Variants of a nanobody against a Mesorhizobium lipocalin-like protein

The target was a lipocalin-like domain-containing protein from Mesorhizobium, possibly a single domain of it, with this sequence: MPPGEDVPAKYVAFSGIWGGQLDGMYDGKLAVLTITRGGNVTATYAWGDVADNKPGVADGEGKIFGNTLKLRRLPNGADVSAVIQADGTLAVTYGLADRTYTGTFTKQ

The starting binder was a 119-residue nanobody: QWQLVESGGGLVQAGGSLRLSCTASGFTFSKHVMGWYRQTAGNEREWVALILNIDLIMYADSVKGRFTISRDNAKNTVYLQMNSLKPEDTAVYYCATSKSASYKDPDYWGQGTPVTVSS

Structure prediction before any mutation:
């Protein structure tokens, strides 16, 4: 479902399907499904192999704080956040255990 | 009970193509991520591809551009189209899913369908 009516334009910028590579090698996709006027988000995150971690897909809830979308911890233990950039890309951080992976995702 | 049944494996020469199918039963197929894995003797199963829907498809680097995963939710079937096959693709291919609606580590597997790619 697209963002609801009366959702601020700054939140709407997160809407859609985003894809990229973490640390230039590990594929990821973020689907931002719903956004409320309060910045509450439902999303789906898909990851390929990340070091020793097996690929997966997880539904998640999240919240937008300023220009940052933070998802609730995924079932595989990952913490995902995305910062909307001036050029319309997302700067994504994927944290799993004591490792952090970063990448630039573009809207598909 | 959940069942996954693979088919379509066989012997093919390098450069050739095969299409694998996996038919599922016993669960709400359309809500589950489906994956393809492969295994050679003495090795752990290697992830090949996964699909939730047309927008959420992921591939292992070794098969990108050559393999295509797809699904037909009306037929409870997931497919793996394998093109430009190499001898290194020789393996037993398994479809898999997780009991959780979120796909993390698969815990349901098919019986496997063997694929041999000759040089």
């Amino acid at each position: 479902m697209p963002p609801g009516e009366d959702v601020p334009a700054k939140y709407v910028a997160f809407s859609g399907i985003w894809g990229g590579q973490l640390d230039g090698m590990y594929d990821g996709k973020l689907a931002v499904l719903t956004i409320t006027r309060g910045g509450n988000v439902t999303a789906t995150y898909a990851w390929g192999d990340v070091a020793d971690n097996k690929p997966g897909v997880a539904d998640g809830e999240g919240k937008i704080f300023g220009n940052t979308l933070k998802l609730r911890r995924l079932p595989n233990g990952a913490d995902v956040s995305a910062v909307i950039q001036a050029d319309g890309t997302l700067a994504v951080t994927y944290g799993l255990a004591d490792r952090t992976y970063t990448g630039t995702f573009t809207k598909q | 009970q959940w069942q996954l049944v693979e088919s379509g494996g066989g012997l093919v020469q390098a450069g050739g193509s095969l299409r694998l199918s996996c038919t599922a039963s016993g669960f709400t197929f359309s809500k589950h991520v489906m994956g393809w894995y492969r295994q050679t003797a003495g090795n752990e199963r290697e992830w090949v591809a996964l699909i939730l829907n047309i927008d959420l498809i992921m591939y292992a680097d070794s098969v990108k551009g050559r393999f295509t995963i797809s699904r037909d939710n009306a037929k409870n079937t997931v497919y793996l189209q394998m093109n430009s096959l190499k001898p290194e693709d020789t393996a037993v291919y398994y479809c898999a899913t997780s009991k959780s609606a979120s796909y993390k580590d698969p815990d349901y597997w098919g019986q496997g369908t063997p694929v041999t790619v000759s040089s």

The site lay mostly on the target's strands, around D27–K29, T44–W47 and G56–D59, with loop residues such as P55, P75 and N76 alongside. Numbering is sequential along each chain, not by an antibody scheme. All structures and binding effects here came from computation rather than experiment. Each step edited the best design so far, called the baseline.

Step 1 made M58L in CDR2 and S102Y in CDR3. M58 had lain against the target's D27, G28, K29, A46 and W47, and S102 against its A58. The variant was a better predicted binder and became the baseline. Leucine gave up the target's G28 and K29, while tyrosine still met A58, so the contacts did not explain the gain.

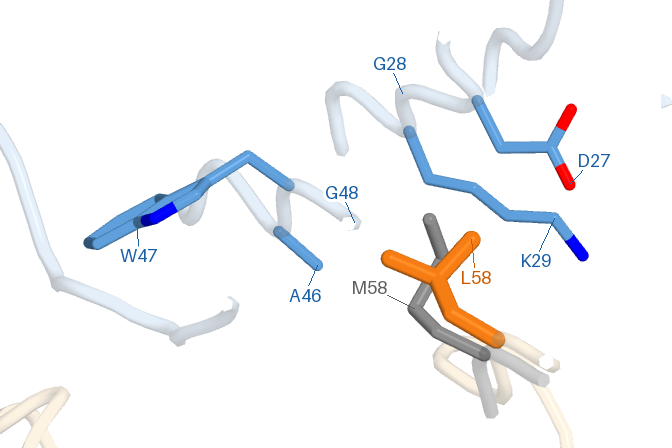
M58L beside target D27, K29, A46 and W47, with the old side chain gray, the new one orange and target residues blue. Each close-up shows one of several predicted models, with close polar atoms joined by dashes; a bond that most other predictions lack is treated as absent in the text.

Step 2 tried Y103I in CDR3, where the tyrosine had only grazed the target's V57. Predicted binding was far poorer, and Y103 stayed. No reliable pose emerged. In the starting design, this residue's backbone had hydrogen-bonded to that of target V57, and a beta-branched replacement may have disturbed the loop shape behind that pairing.

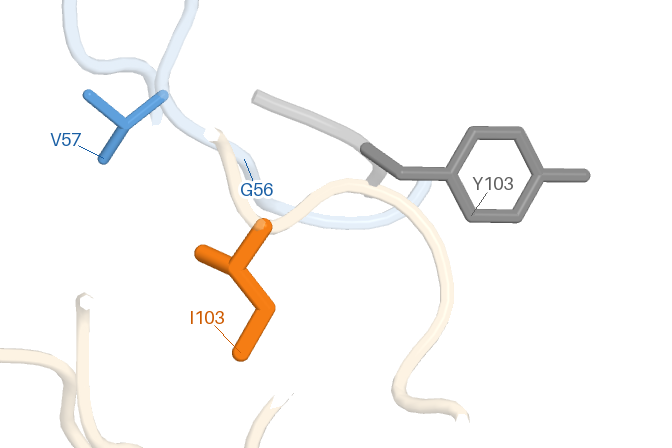
Y103I beside target G56 and V57.

Step 3 paired I57T in CDR2 with Y102F. I57 had brushed the target's K29, and Y102 had rested on its A58. The pair gave a much poorer predicted binder and was dropped. T57 made a backbone hydrogen bond to target K29, and F102 reached target W47, A58, P75 and N76. Nearby CDR2 contacts shifted, with the binder's L56 leaving target T44 and replacing D55 against target I17. The loop may have settled less favorably despite the added contacts.

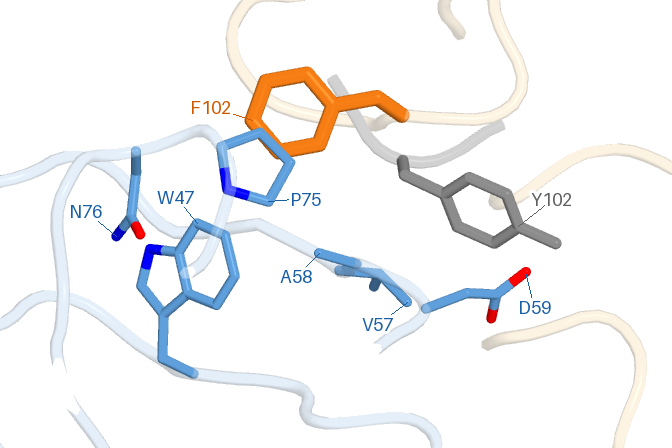
Y102F among target W47, A58, P75 and N76.

Step 4 combined V33M in CDR1 with L50Q in CDR2. Both old residues had touched the target's V57, and L50 also its P55 and G56. The result was a far poorer predicted binder, so the baseline stood. It could not be placed with confidence. A longer side chain at 33 may have crowded this nonpolar patch, or glutamine may have buried an amide without partners.

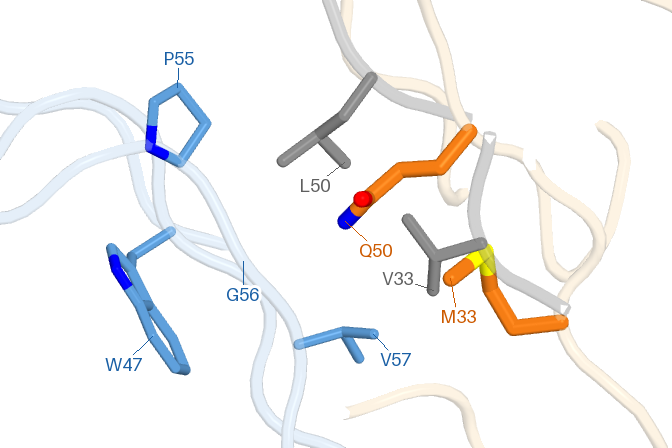
V33M and L50Q near target P55, G56 and V57.

Step 5 introduced L52D and L58E in CDR2. L52 had lightly touched the target's T44 and V57, while L58 had covered its D27, A46 and W47. Predicted binding fell sharply, and neither edit was kept. The pose was uncertain, but carboxylates are costly to bury, and E58 would probably have been repelled by target D27.

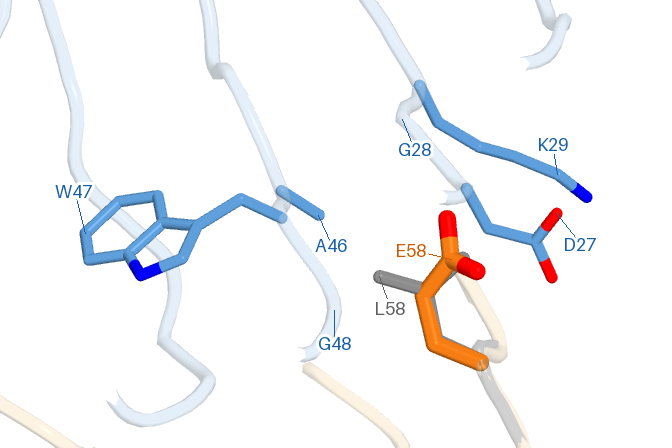
L58E, laid onto the earlier design's pose, near target D27, K29, A46 and W47.

Step 6 made V33L along with K104W in CDR3. V33 had sat against the target's V57, and K104 against its N76. This was a much poorer predicted binder and was set aside. With no dependable pose to inspect, one plausible reading was that either larger side chain lacked room.

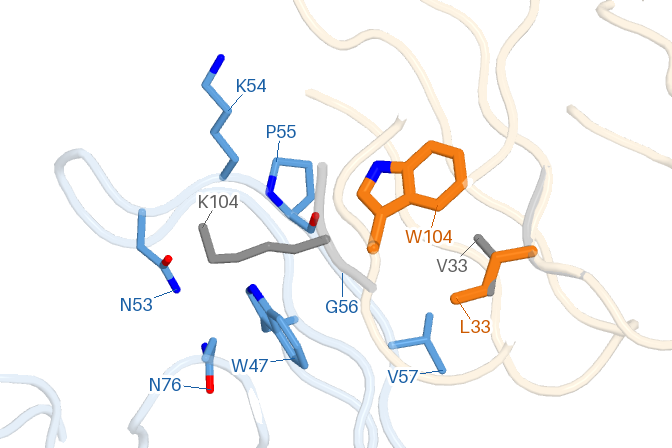
V33L and K104W, overlaid on the earlier design's pose, near target P55, V57 and N76.

Step 7 brought L56I and L58I into CDR2. L56 had contacted the target's K29 and T44, and L58 its D27, A46 and W47. Together they made a better predicted binder, the new baseline. I56 met target T44 and V57, and I58 added G28. The binder's I57 and Y59 gained backbone hydrogen bonds to target K29 and D27 respectively, and its D61 no longer sat near the like-charged D27. Isoleucine favors an extended backbone, which may have aligned this stretch with the target's strand.

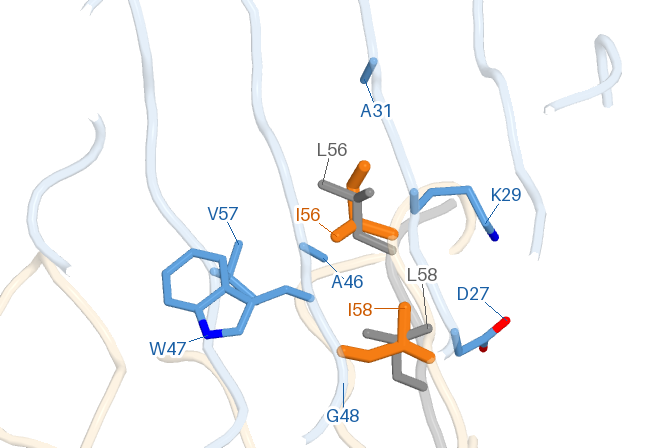
L56I and L58I among target D27, K29, A46, W47 and V57.

Step 8 applied I56L alone, reverting a residue that had touched the target's T44 and V57. The reversal produced a far poorer predicted binder, and I56 remained. Leucine held target T44 but traded V57 for A31. Since the two residues are isomers, shape rather than size appeared to matter here.

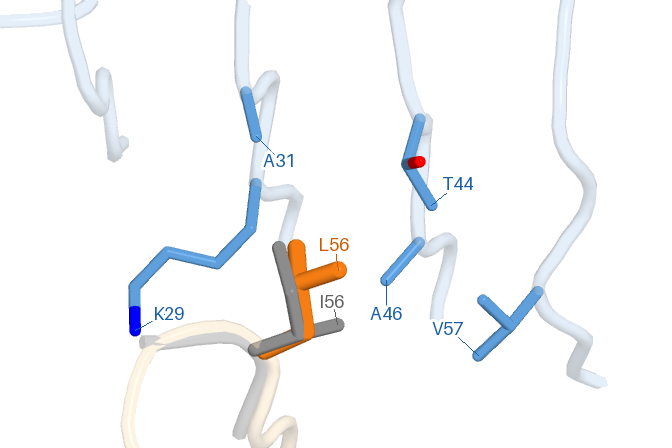
I56L near target A31, T44 and V57.

Step 9 made A101R and K104S in CDR3. A101 had had no lasting target contact, and K104 had skimmed the target's K54, P55, G56 and N76. Predicted binding was better, and both edits entered the baseline. R101 lightly touched target V57 and D59, S104 stayed at the edge of K54–G56, and the binder's L50 gained contact with V57. Moving a positive charge away from target K54 and toward D59 may have helped, though neither edit was tested alone.

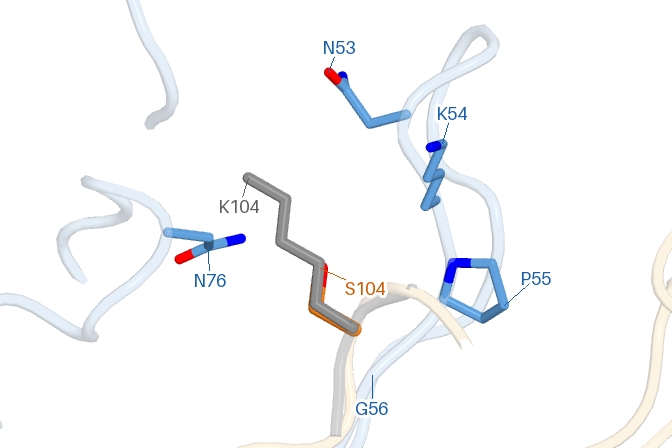
K104S near target K54, P55, G56 and N76.

Step 10 tried I58M, where isoleucine had lain on the target's D27, G28, A46 and W47. Methionine made a better predicted binder and was carried forward. It added target K29, although the binder's I57 lost its hydrogen bond to that residue, other contacts lapsed, and its D61 again neared target D27. The long, flexible side chain perhaps fitted the surface well enough to outweigh those costs.

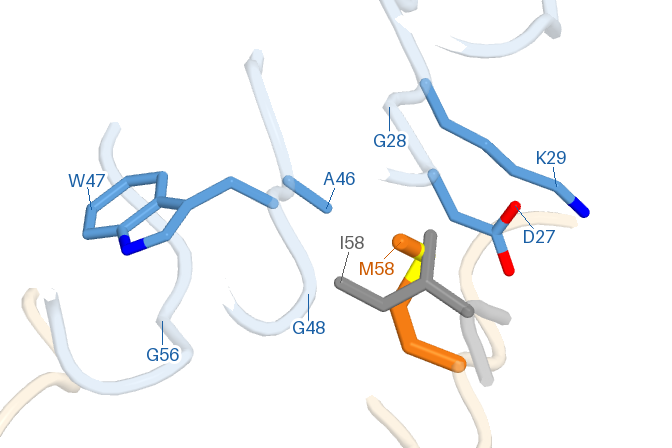
I58M among target D27, G28, K29, A46 and W47.

Step 11 joined V33Y with L52N. V33 had leaned on the target's V57, and L52 had just reached its T44 and V57. The variant was discarded as a far poorer predicted binder. Both new residues contacted target V57, but the binder's Y102 lost A58 and P75, and its D55 lost I17, despite gains elsewhere in CDR2. A bulky ring at 33 may have tilted the binder.

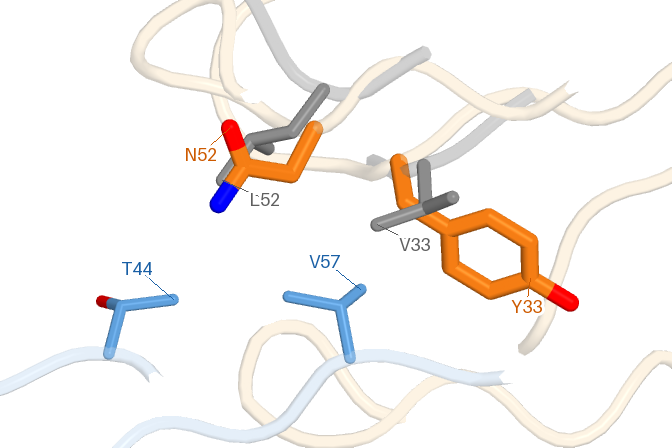
V33Y and L52N beside target T44 and V57.

Step 12 made L50I and R101Y. L50 had spanned the target's P55–V57, and R101 by then formed a salt bridge with its D59. Predicted binding was much poorer, leaving the baseline unchanged. I50 retained leucine's partners, whereas Y101 found no steady contact. The lost salt bridge was the likelier cause, though altered branching at 50 could have contributed.

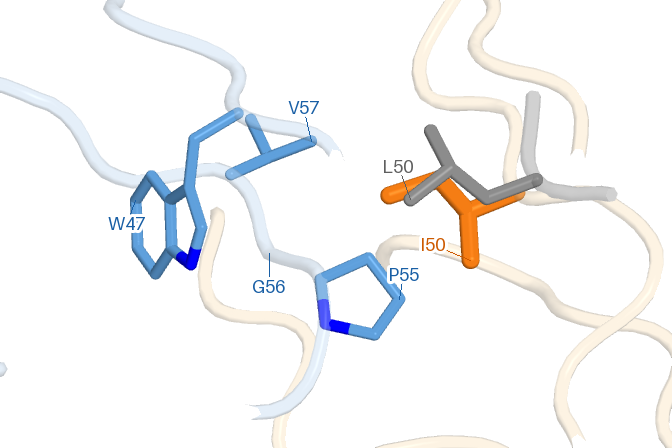
L50I beside target P55, G56 and V57.

Step 13 combined L50F with N53H in CDR2. L50 had covered the target's P55–V57, while N53 had made no stable contact. This gave a poorer predicted binder and was not kept. F50 additionally reached target A46, H53 stayed clear, and the binder's Y102 exchanged target A58 for W47. The phenyl ring may have been too large for the space.

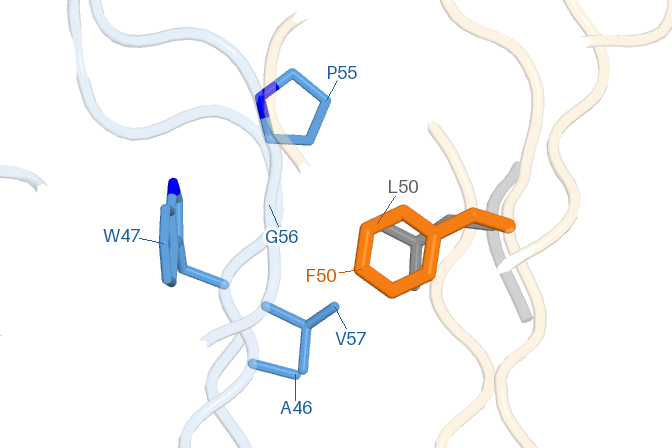
L50F near target A46, P55, G56 and V57.

Step 14 paired L50F, over the same target stretch, with K99P in CDR3, where lysine had had no steady partner on the target. Again the predicted binder was poorer, and the baseline held. F50 added target A46 as before, and P99 did not engage. Two such results pointed toward phenylalanine as the cause without isolating it.

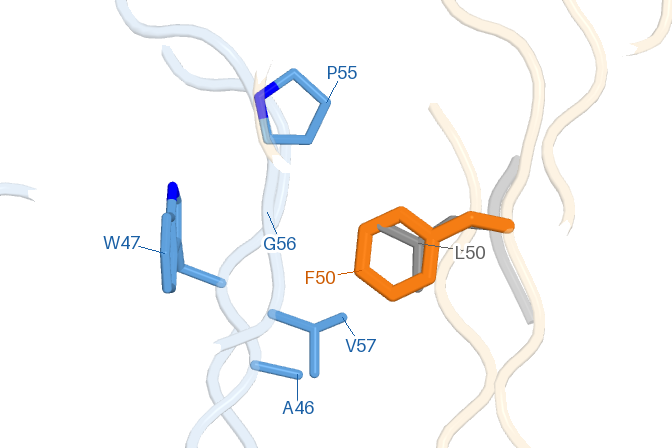
L50F with target A46, W47 and P55–V57.

Step 15 tested D55N in CDR2. D55 had touched the target's I17 and made a backbone hydrogen bond to its K29. Predicted binding was about the same, and D55 was retained. Asparagine kept target I17 without the hydrogen bond, suggesting that neither that bond nor the charge was decisive.

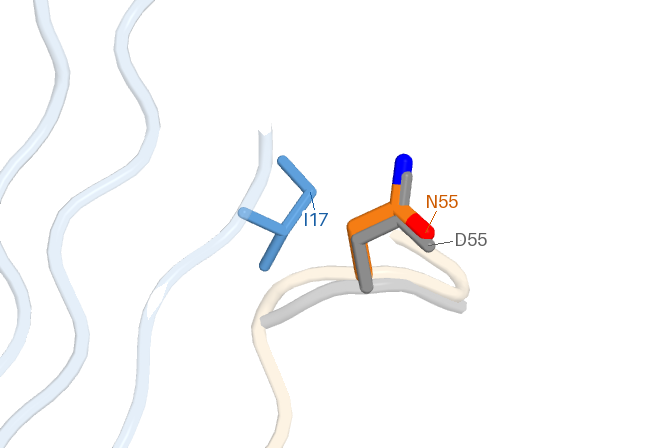
D55N beside target I17.

Step 16 made Y102S, where tyrosine had stretched across the target's A58, P75 and N76. Serine gave a poorer predicted binder, so Y102 stayed. S102 reached only A58, suggesting that the ring was useful for bridging the target's strand and neighboring loop.

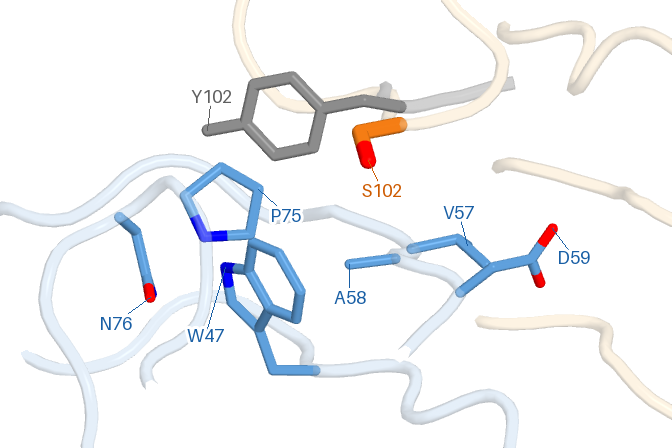
Y102S near target A58, P75 and N76.

The best design was the baseline from step 10, a far better predicted binder than the start, with a confidently modelled interface. It differed from the start by L56I, A101R, S102Y and K104S: QWQLVESGGGLVQAGGSLRLSCTASGFTFSKHVMGWYRQTAGNEREWVALILNIDIIMYADSVKGRFTISRDNAKNTVYLQMNSLKPEDTAVYYCATSKSRYYSDPDYWGQGTPVTVSS

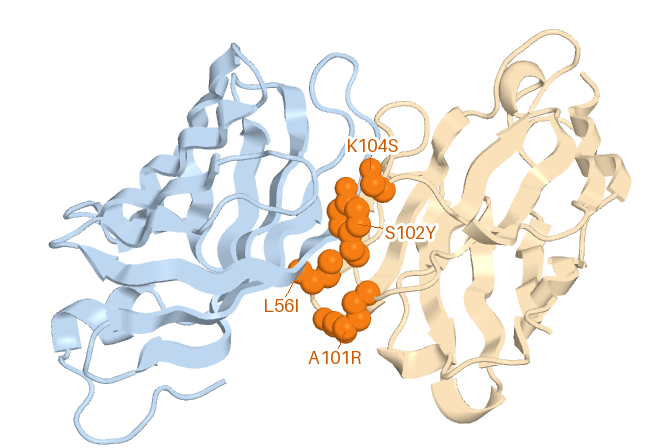
The final complex, with the target pale blue, the binder pale orange and side chains that differ from the start as orange spheres.

Against this target, the predictions favored moderately sized nonpolar side chains around its V57, supplied by the binder's V33, L50 and I56, with isoleucine strongly preferred to leucine at 56. At binder position 58 they favored flexible methionine over isoleucine to cover the target's D27–K29, A46 and W47. In CDR3 they favored tyrosine at 102 to reach the target's P75 and N76, and tyrosine at 103, where the backbone paired with target V57. Salt bridges joined the binder's K64, R101 and D105 to the target's D27, D59 and K54 respectively, though none was tested alone. On the less certain evidence of paired edits, the predictions argued against extra bulk at binder positions 33, 50 and 104, polar or acidic residues at 50, 52 and 58, and giving up the positive charge at 101.